# Tuning an antibody against a small Abyssicoccus albus protein

A phenylalanine stands out from a helix of this target, a putative small secreted protein from Abyssicoccus albus. Glutamates lie to one side of it, lysines to the other, and tyrosines line a nearby strand and loop. The binder is an antibody Fv, numbered sequentially along each chain. Every structure and binding outcome here comes from computation, not measurement.

Target: MNKKWIIIGSTVLASLLLTRSVATFIDQEQNELHAFKALKKVKAEFSEYTDAYIIYKTEKESHLGVTQKIYTGEISTDSKRYLFKVNATTLEIISITEQ

Starting antibody: VH: QVQLQQSGPGLVKPSGTLSLTCAVSGASINNFYLYSWVRQSPGRGLEWIGGIYADGSASYSPSLKSRVTMSVDQPKNQFSLHLTSVTAADTAVYYCARKLFSNHYWGQGTLVTVSS VL: DIQLTQSPSSLSVSVGDRVTITCRASQAIYKGLAWYQQKPGKAPKLLLYAADSLQSGVPSRFSGSGSGTDFTLTISSLQPEDFATYYCQHEGDPGFFGGGTKVEIK

Modelled complex:
Amino acid sequence: MNKKWIIIGSTVLASLLLTRSVATFIDQEQNELHAFKALKKVKAEFSEYTDAYIIYKTEKESHLGVTQKIYTGEISTDSKRYLFKVNATTLEIISITEQ
Amino acid sequence: QVQLQQSGPGLVKPSGTLSLTCAVSGASINNFYLYSWVRQSPGRGLEWIGGIYADGSASYSPSLKSRVTMSVDQPKNQFSLHLTSVTAADTAVYYCARKLFSNHYWGQGTLVTVSS
Amino acid sequence: DIQLTQSPSSLSVSVGDRVTITCRASQAIYKGLAWYQQKPGKAPKLLLYAADSLQSGVPSRFSGSGSGTDFTLTISSLQPEDFATYYCQHEGDPGFFGGGTKVEIK
Repeated sequence: MNKKWIIIGSTVLASLLLTRSVATFIDQEQNELHAFKALKKVKAEFSEYTDAYIIYKTEKESHLGVTQKIYTGEISTDSKRYLFKVNATTLEIISITEQ
Repeated sequence: QVQLQQSGPGLVKPSGTLSLTCAVSGASINNFYLYSWVRQSPGRGLEWIGGIYADGSASYSPSLKSRVTMSVDQPKNQFSLHLTSVTAADTAVYYCARKLFSNHYWGQGTLVTVSS
Repeated sequence: DIQLTQSPSSLSVSVGDRVTITCRASQAIYKGLAWYQQKPGKAPKLLLYAADSLQSGVPSRFSGSGSGTDFTLTISSLQPEDFATYYCQHEGDPGFFGGGTKVEIK
């Protein structure tokens, strides 16, 4: 009884792991596309730039006791550099600050 | 599974044009990914040549900008590199790549020799 | 344009050694730097991104540090499979590479 049940359980577990791996791959690509959309929104605030990048790993930032996930990156124009922060949930630009 | 397959001649005469094509399978070319070319010669290490988006927006290395163009052929699901006025200094292994952050796919590499 | 100066150009080391490779940017780039490993005849493999974030599937003996202009890749205890050439790259557009560091067996 237990050997048959264990074999069935192992098969279900293997199927769940395969499904989870496919779902994880799809979620990872969607997360990276999300970061790209954030960068695109910031780029739209500049008519010209010489360098632009985003750190696609989110950081946590606390404000008024609320923790937010943010993207951070930089845009450069000529001799000026700007650090930007974007709310990773809403994709709203939090700040663009000259460095 | 996304694959990048390179094609093009491995031998080019001096002052000629180096032309390489990268065919994408397993996914369509779209405007979220950067389609890029990198080369490597014994004396230079990895050298970024340039990158292009599906809409034709391109950036090129300043040292090659006067001689390089890139293009995307969306119907054929391919992107291409052209480098004019080649010399022996352009002898290298050329790689194509599709990149979005950590999502990287690379071609197999093509040795191009510039020789009479 | 952001130039990257990588040092040393080569290292002769033994298995188990601690390896440190540096990359200097011509201007501050915050954490916009990636590290790659390349073995002969193969395309480069991403090791670290955002200066210090480990790519999935990369062993924990690899680590990175830096923010601004000075960046470091560290291998805490070199393994036989780690003999390769290592490159830094700016994670921007254009994304220039450093000159590379060849890690060879002593």

At the outset, the heavy chain meets the target helix around Phe36, while the light chain covers the stretch from Asp51 to Tyr56. Antibody residues are labelled heavy or light, and all others belong to the target. Each mutant is built on and compared with the baseline, the best design so far.

## Heavy Tyr53Ser

Heavy Tyr53, in CDR-H2, rests against target Phe36. Under Tyr53Ser, predicted binding is better, and this mutant becomes the baseline.

The serine only grazes Phe36 and Lys40, but heavy Asp55 gains a salt bridge with Lys40 and light Gln27 a hydrogen bond to Ser76. The benefit may come from the antibody settling differently, since serine itself adds little contact.

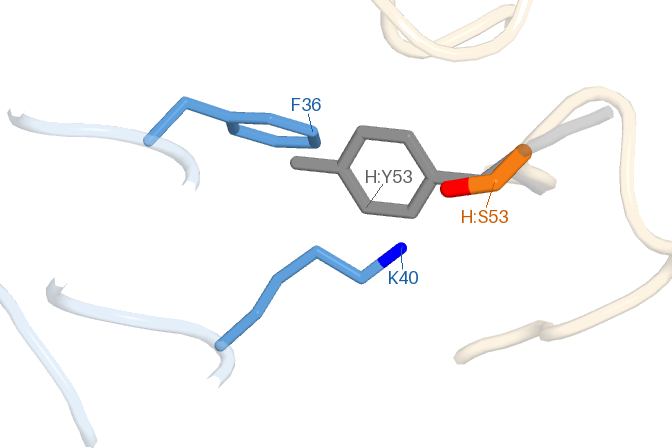
Heavy Tyr53Ser near target Phe36 and Lys40, with the old binder laid onto the new pose, the old side chain gray, the new one orange and target residues blue. Each close-up shows one of several predicted models, with close polar atoms joined by dashes; some don't hold up in repeat predictions, and the text doesn't count them.

## Heavy Phe32Asn

Heavy Phe32, in CDR-H1, lies against target Leu33 and Lys37. When evaluated, Phe32Asn helps predicted binding, so it joins Ser53 in the baseline.

Asparagine keeps the Leu33 contact, and neighboring heavy Asn31 gains a backbone hydrogen bond to Lys40, although the new Asp55 and Gln27 links disappear. A smaller, neutral polar residue may suit this lysine-rich edge better than a ring.

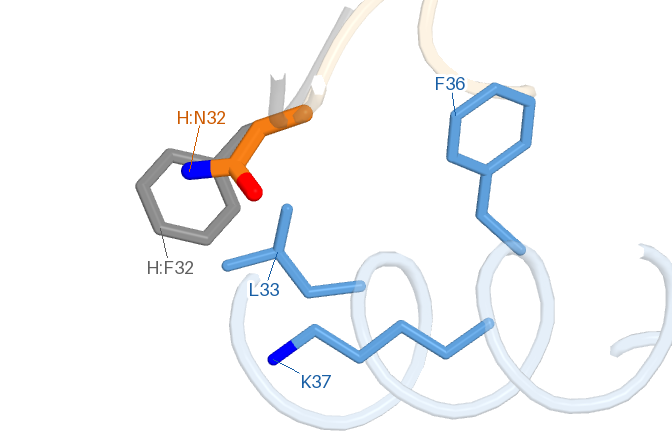
Heavy Phe32Asn beside target Leu33, Phe36 and Lys37.

## Heavy Asn103Ser

Heavy Asn103, in CDR-H3, just brushes target Glu32. Per the model, binding after Asn103Ser moves neither up nor down, and the baseline stands.

Serine is equally distant from Glu32. The Asp55 and Gln27 links return while heavy Asn31 loses its bond, so these peripheral contacts seem to trade off with little net effect.

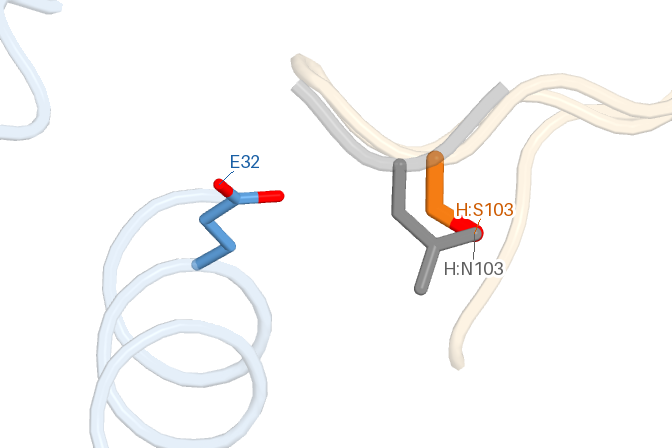
Heavy Asn103Ser near target Glu32.

## Heavy Asn31Asp

Heavy Asn31, in CDR-H1, makes a backbone hydrogen bond to target Lys40. In silico, the Asn31Asp mutant's affinity is on par with the baseline, which stays.

Aspartate keeps that bond and forms no salt bridge. A backbone interaction can survive a change of side chain, which probably explains the tolerance.

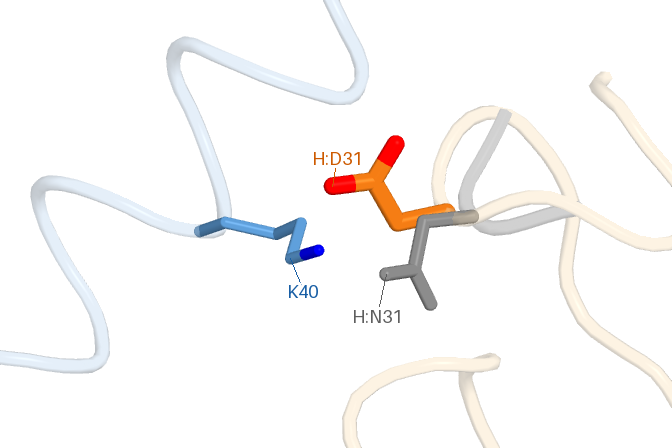
Heavy Asn31Asp beside target Lys40.

## Heavy Leu100His, light Tyr49His and light Glu91Thr

Heavy Leu100, in CDR-H3, nestles against target Glu32, Leu33 and Phe36. Light Tyr49, a framework residue, contacts target Tyr56, and light Glu91 skims target Tyr53 and Tyr56. With these substitutions, predicted binding is far worse, and they are dropped.

The model cannot place the antibody reliably. Putting polar histidine against the helix's hydrophobic patch is a plausible cause, but the three effects cannot be separated.

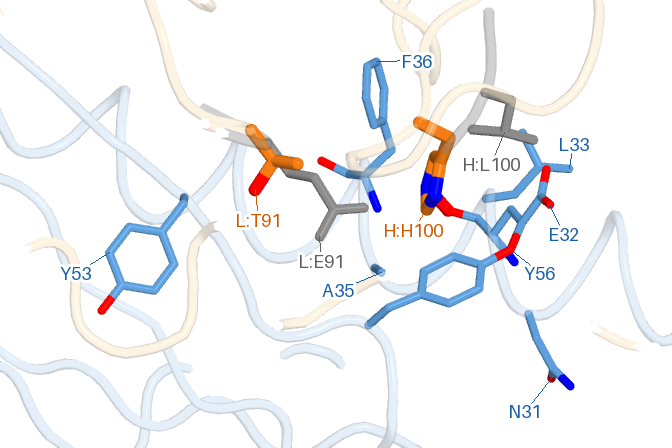
Heavy Leu100His and light Glu91Thr, with target residues including Leu33, Phe36, Tyr53 and Tyr56.

## Heavy Phe101His, heavy Asn103Arg and light Ala28Ser

Heavy Phe101 reaches between helix and strand, touching target Glu32, Ala35, Phe36, Ile54 and Tyr56. Heavy Asn103 is marginal, and light Ala28 bonds through its backbone to target Arg81. The combination neither helps nor hurts computed binding and is not kept.

Histidine retains only Glu32 and Tyr56. Arginine forms a salt bridge with Glu32, touches Glu29 and bonds to the Phe25 backbone, while serine preserves the Arg81 bond. New polar contacts may be offsetting lost hydrophobic ones.

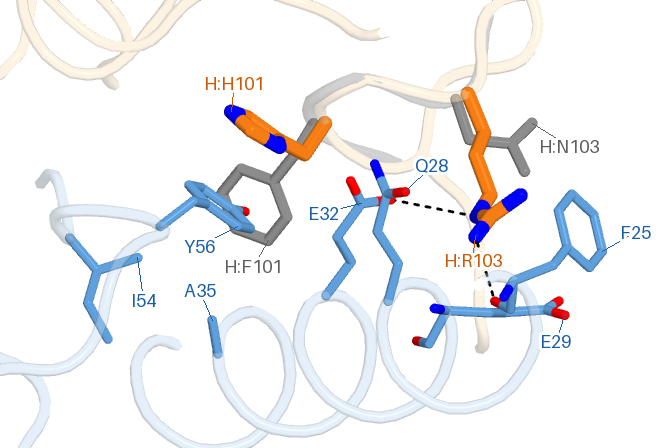
Heavy Phe101His and Asn103Arg, with target residues including Phe25, Glu29, Glu32 and Tyr56.

## Light Gly92Ser

Light Gly92, in CDR-L3, sits at the fringe of target Asp51, Ala52 and Tyr53. Modelled binding after Gly92Ser moves downward, so glycine stays.

Serine hydrogen-bonds to Asp51 and the Ala52 backbone, but light Ile2, Ala28 and Tyr30 lose their holds on Asp51, Arg81 and Tyr53, respectively. Even a small side chain here appears to shift the light chain, at a cost the new bonds do not repay.

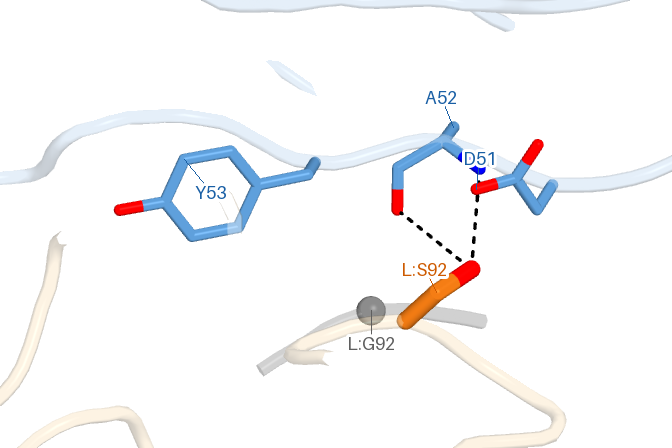
Light Gly92Ser beside target Asp51, Ala52 and Tyr53.

## Heavy Phe101Glu

Heavy Phe101 fills the largely hydrophobic space bordered by target Ala35, Phe36, Ile54 and Tyr56, next to Glu32. The Phe101Glu mutant's predicted affinity declines relative to the baseline, and it is set aside.

Glutamate touches only Tyr56, which light Tyr49 no longer reaches. It probably suffers both from giving up the ring's packing and from bringing negative charge near Glu32.

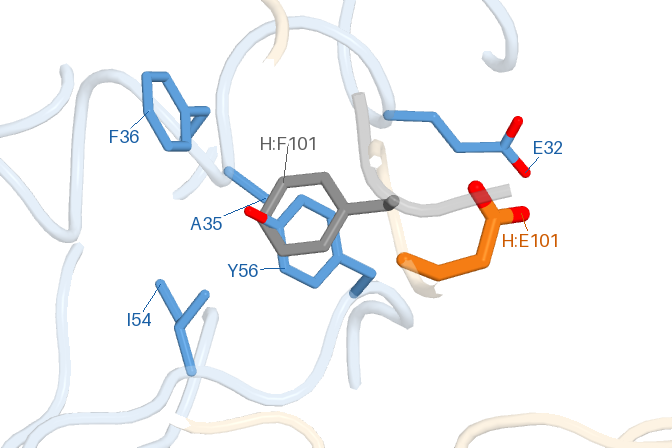
Heavy Phe101Glu among target Glu32, Ala35, Phe36, Ile54 and Tyr56.

## Light Gly92Tyr

Light Gly92 has only glancing contact with the target strand from Asp51 to Tyr53. Under Gly92Tyr, binding is predicted to be far worse, and the baseline is unchanged.

No dependable binding arrangement emerges. Together with the serine result, this suggests that the loop needs glycine's small size or backbone freedom.

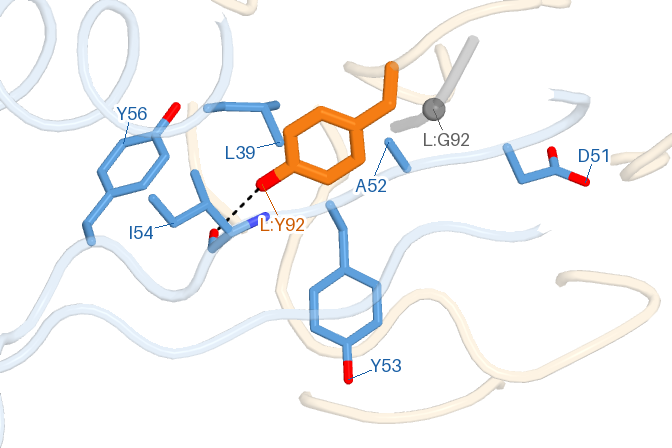
Light Gly92Tyr, with target residues including Leu39, Asp51, Tyr53 and Ile54.

## Heavy Tyr33Leu

Heavy Tyr33, in CDR-H1, hydrogen-bonds to target Glu29. On evaluation, Tyr33Leu hurts predicted binding and is discarded.

Leucine leans on target Leu33 instead, and heavy Phe101 slips away from Ala35 and Ile54. Giving up the Glu29 bond without supplying another partner for that acid may be part of the cost.

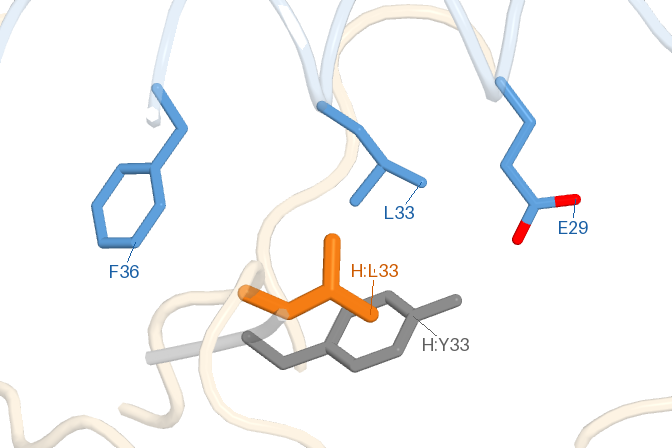
Heavy Tyr33Leu near target Glu29, Leu33 and Phe36.

## Light Gln27Asn

Light Gln27, in CDR-L1, lightly brushes target Asp51, Ser76 and Arg81. Per the model, Gln27Asn moves binding in neither direction, so glutamine remains.

The shorter asparagine makes no lasting contact, and a few peripheral bonds rearrange. This edge position seems to contribute little.

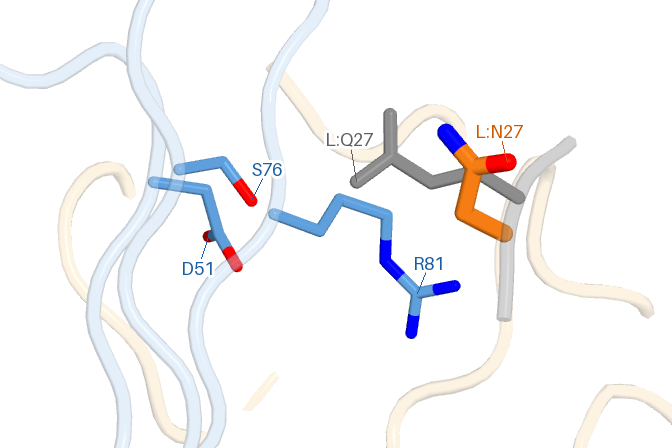
Light Gln27Asn near target Asp51, Ser76 and Arg81.

## Heavy Asn31Asp, heavy Asn32Phe and light Pro94Lys

Heavy Asn31 bonds to target Lys40, heavy Asn32 touches Leu33, and light Pro94, in CDR-L3, grazes Thr50 and Asp51. In silico, this mutant's affinity falls below that of the baseline, which is retained.

Phenylalanine covers Leu33, Phe36 and Lys37, but heavy Asp31 lacks the Lys40 bond. Light Lys94 makes a backbone bond to Asp51, while light Asp93 moves close to that like charge and loses its bond to target Tyr49. Undoing Phe32Asn probably contributes, though the light-chain shift may too.

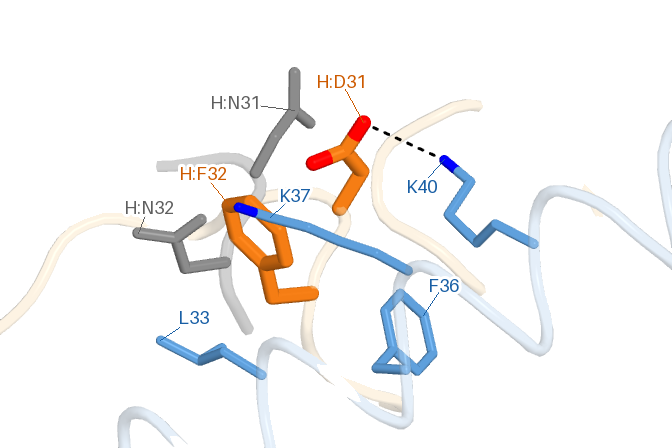
Heavy Asn32Phe and Asn31Asp beside target Leu33, Phe36, Lys37 and Lys40.

## Heavy Asn103Thr

Heavy Asn103 has only a faint contact with target Glu32. Under Asn103Thr, predicted binding is far worse, and the substitution is dropped.

Threonine has no steady partner, and light Ile29 loses its backbone bond to target Tyr53. These changes hardly explain so large a drop. Since serine is tolerated, threonine's branch next to the backbone may disturb CDR-H3.

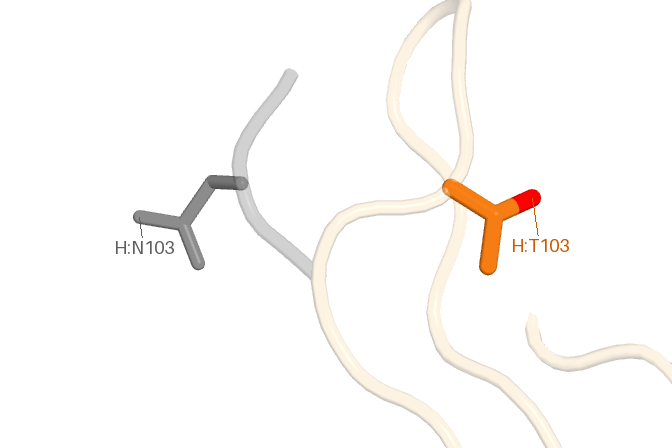
Heavy Asn103Thr, with the old binder laid onto the new pose and no target residue near enough to draw.

## Heavy Ser59Gly, light Ala28Asp and light Tyr30Trp

Heavy Ser59 skims target Tyr49. In CDR-L1, light Ala28 makes its backbone bond to Arg81, and light Tyr30 lies on target Tyr53 and Ile55. Together, the substitutions greatly hurt computed binding, and none is kept.

Tryptophan extends to Thr72, Gly73 and Leu83, but aspartate loses the Arg81 bond and sits near acidic Glu74. Glycine makes no steady contact, and heavy Ser102 lets go of Glu32. Added bulk or charge repulsion could be displacing the antibody.

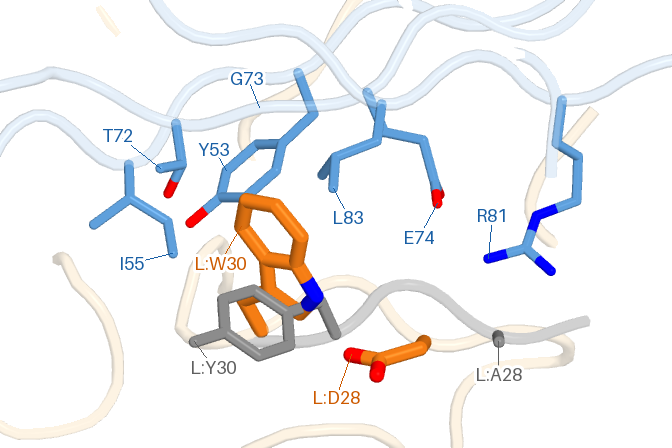
Light Tyr30Trp and Ala28Asp, with target residues including Tyr53, Ile55, Glu74 and Arg81.

## Heavy Leu100Gly, heavy Ser102Lys and light Ile29Leu

Heavy Leu100 contacts target Glu32, Leu33 and Phe36, heavy Ser102 hydrogen-bonds to Glu32, and light Ile29 touches and bonds to target Tyr53. Modelled binding after these substitutions moves sharply downward, leaving the baseline in place.

Glycine leaves the hydrophobic patch, lysine offers Glu32 only a backbone bond, and leucine loosens the grip on Tyr53. Losing heavy Leu100 is a likely contributor, but it is not tested alone.

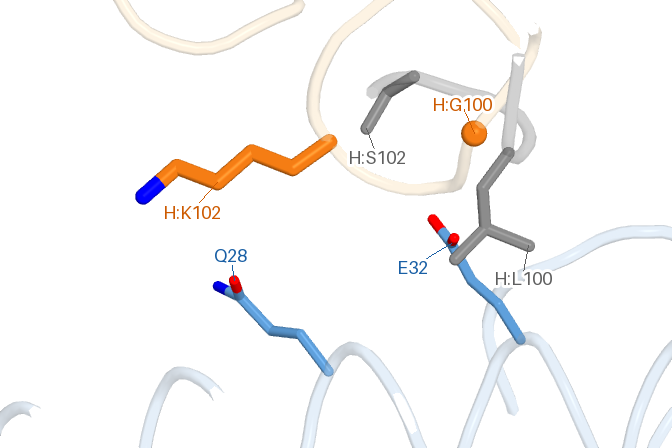
Heavy Leu100Gly and Ser102Lys near target Gln28 and Glu32, with the old binder laid onto the new pose.

## Heavy Tyr33Ile, Ser53Tyr and Asn103Ser

Heavy Tyr33 bonds to target Glu29, while heavy Ser53 and Asn103 only graze Lys40 and Glu32, respectively. In silico, this mutant's affinity improves greatly over the baseline, and all three substitutions are carried forward.

Isoleucine settles against Leu33. Glu29 gains new partners, a hydrogen bond from heavy Ser103 and a salt bridge from heavy Arg98, which may be what Tyr33Leu lacks. The restored heavy Tyr53 now lies along Lys40 and bonds to Lys43 instead of resting on Phe36, and heavy Asp55 pairs with Lys40.

Ser103 alone is neutral in the predictions, and Tyr53 earlier trails serine, so the substitutions probably depend on their context.

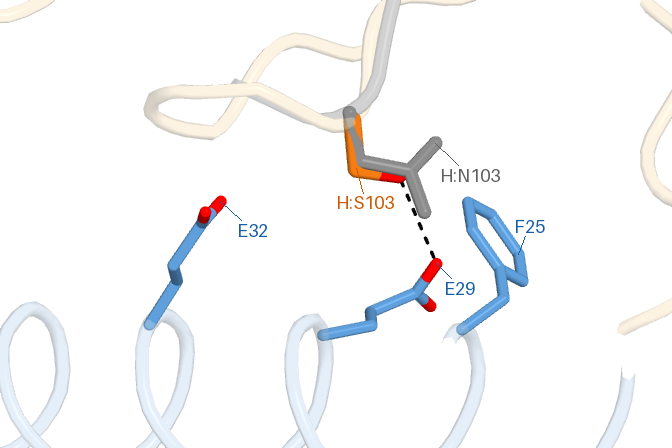
Heavy Asn103Ser beside target Phe25, Glu29 and Glu32.

## Heavy Asn32Leu, heavy Tyr53Glu and light Asp93Gln

Heavy Asn32 now touches target Lys37, and heavy Tyr53 engages Lys40 and Lys43. Light Asp93, in CDR-L3, forms a salt bridge with Lys43 and bonds to target Tyr49 and the Ala52 backbone. Under this combination, predicted binding is far worse, so the baseline holds.

Leucine spreads over Leu33, Phe36 and Lys37, and glutamate pairs with Lys40. Glutamine, however, keeps none of aspartate's bonds, and heavy Ser103 loses Glu29. Leaving Lys43 without these partners may matter, though no single substitution can be blamed.

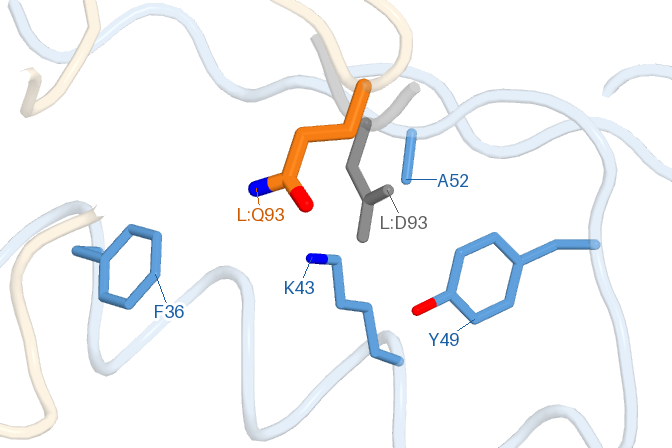
Light Asp93Gln near target Phe36, Lys43, Tyr49 and Ala52.

## Heavy Asn32Asp, heavy Tyr53Ile and light Ile29Val

Heavy Asn32 rests on target Lys37, heavy Tyr53 spans Lys40 and Lys43, and light Ile29 now just brushes target Tyr53. When evaluated, the set badly hurts predicted binding and is not adopted.

Aspartate pairs with Lys40 as heavy Asp55 loses it. Isoleucine contacts Phe36 as heavy Leu100 loses it, and the heavy Tyr53 bond to Lys43 is gone. Valine makes a backbone bond to target Tyr53. The new contacts seem largely to displace existing ones.

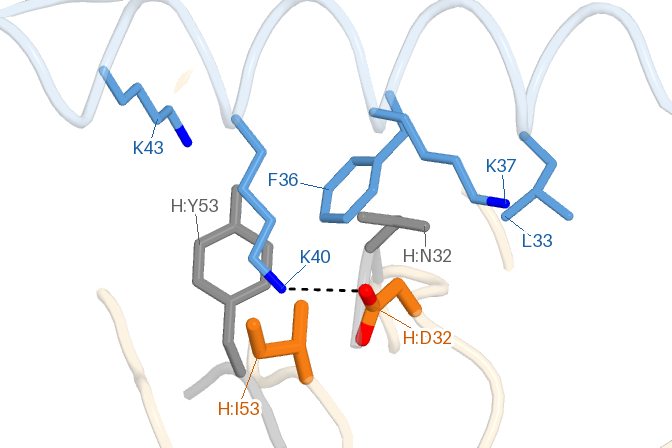
Heavy Asn32Asp and Tyr53Ile beside target Leu33, Phe36, Lys37, Lys40 and Lys43.

## The resulting antibody

The best design carries heavy Phe32Asn, Tyr33Ile and Asn103Ser, with heavy Tyr53 restored and the light chain unchanged. It is predicted to bind far better than the start, with a confidently modelled interface.

Final antibody: VH: QVQLQQSGPGLVKPSGTLSLTCAVSGASINNNILYSWVRQSPGRGLEWIGGIYADGSASYSPSLKSRVTMSVDQPKNQFSLHLTSVTAADTAVYYCARKLFSSHYWGQGTLVTVSS VL: DIQLTQSPSSLSVSVGDRVTITCRASQAIYKGLAWYQQKPGKAPKLLLYAADSLQSGVPSRFSGSGSGTDFTLTISSLQPEDFATYYCQHEGDPGFFGGGTKVEIK

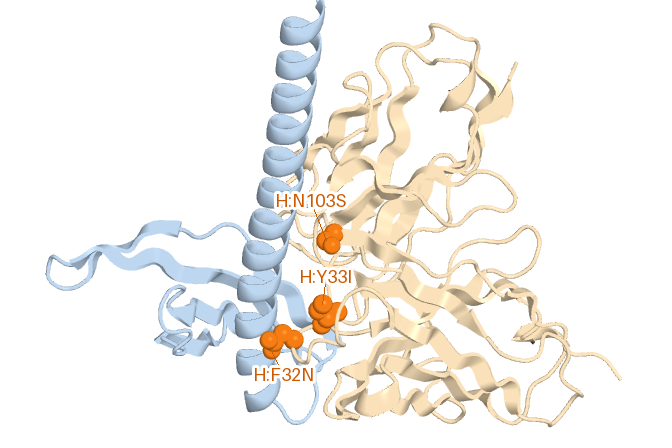
The final complex, with the target pale blue, the binder pale orange and side chains that differ from the start as orange spheres.

## What the target wants

The predictions favor a hydrophobic center with polar partners on either side. Heavy Leu100 and Ile33 cover target Leu33, with Leu100 also meeting Phe36, while the ring of heavy Phe101 reaches Phe36, Ile54 and Tyr56. At the helix's acidic end, small hydroxyl side chains at heavy 102 and 103 bond to Glu32 and Glu29, backed by heavy Arg98.

At the basic end, the favored arrangement has neutral Asn at heavy 32, Tyr at heavy 53, and aspartates at heavy 55 and light 93 for Lys40 and Lys43. Along the strand, light Tyr30 covers target Tyr53 and Ile55, light His90 bonds to Asp51, and light Tyr49 meets Tyr56.

The predictions disfavor the side chains tried in place of light Gly92, glutamate at heavy 101, threonine at heavy 103 and, less certainly, replacing heavy Leu100. They also favor removing heavy Tyr33 only when Glu29 gains other partners. A new contact is worth judging by what it displaces, and a substitution by the neighbors it comes with.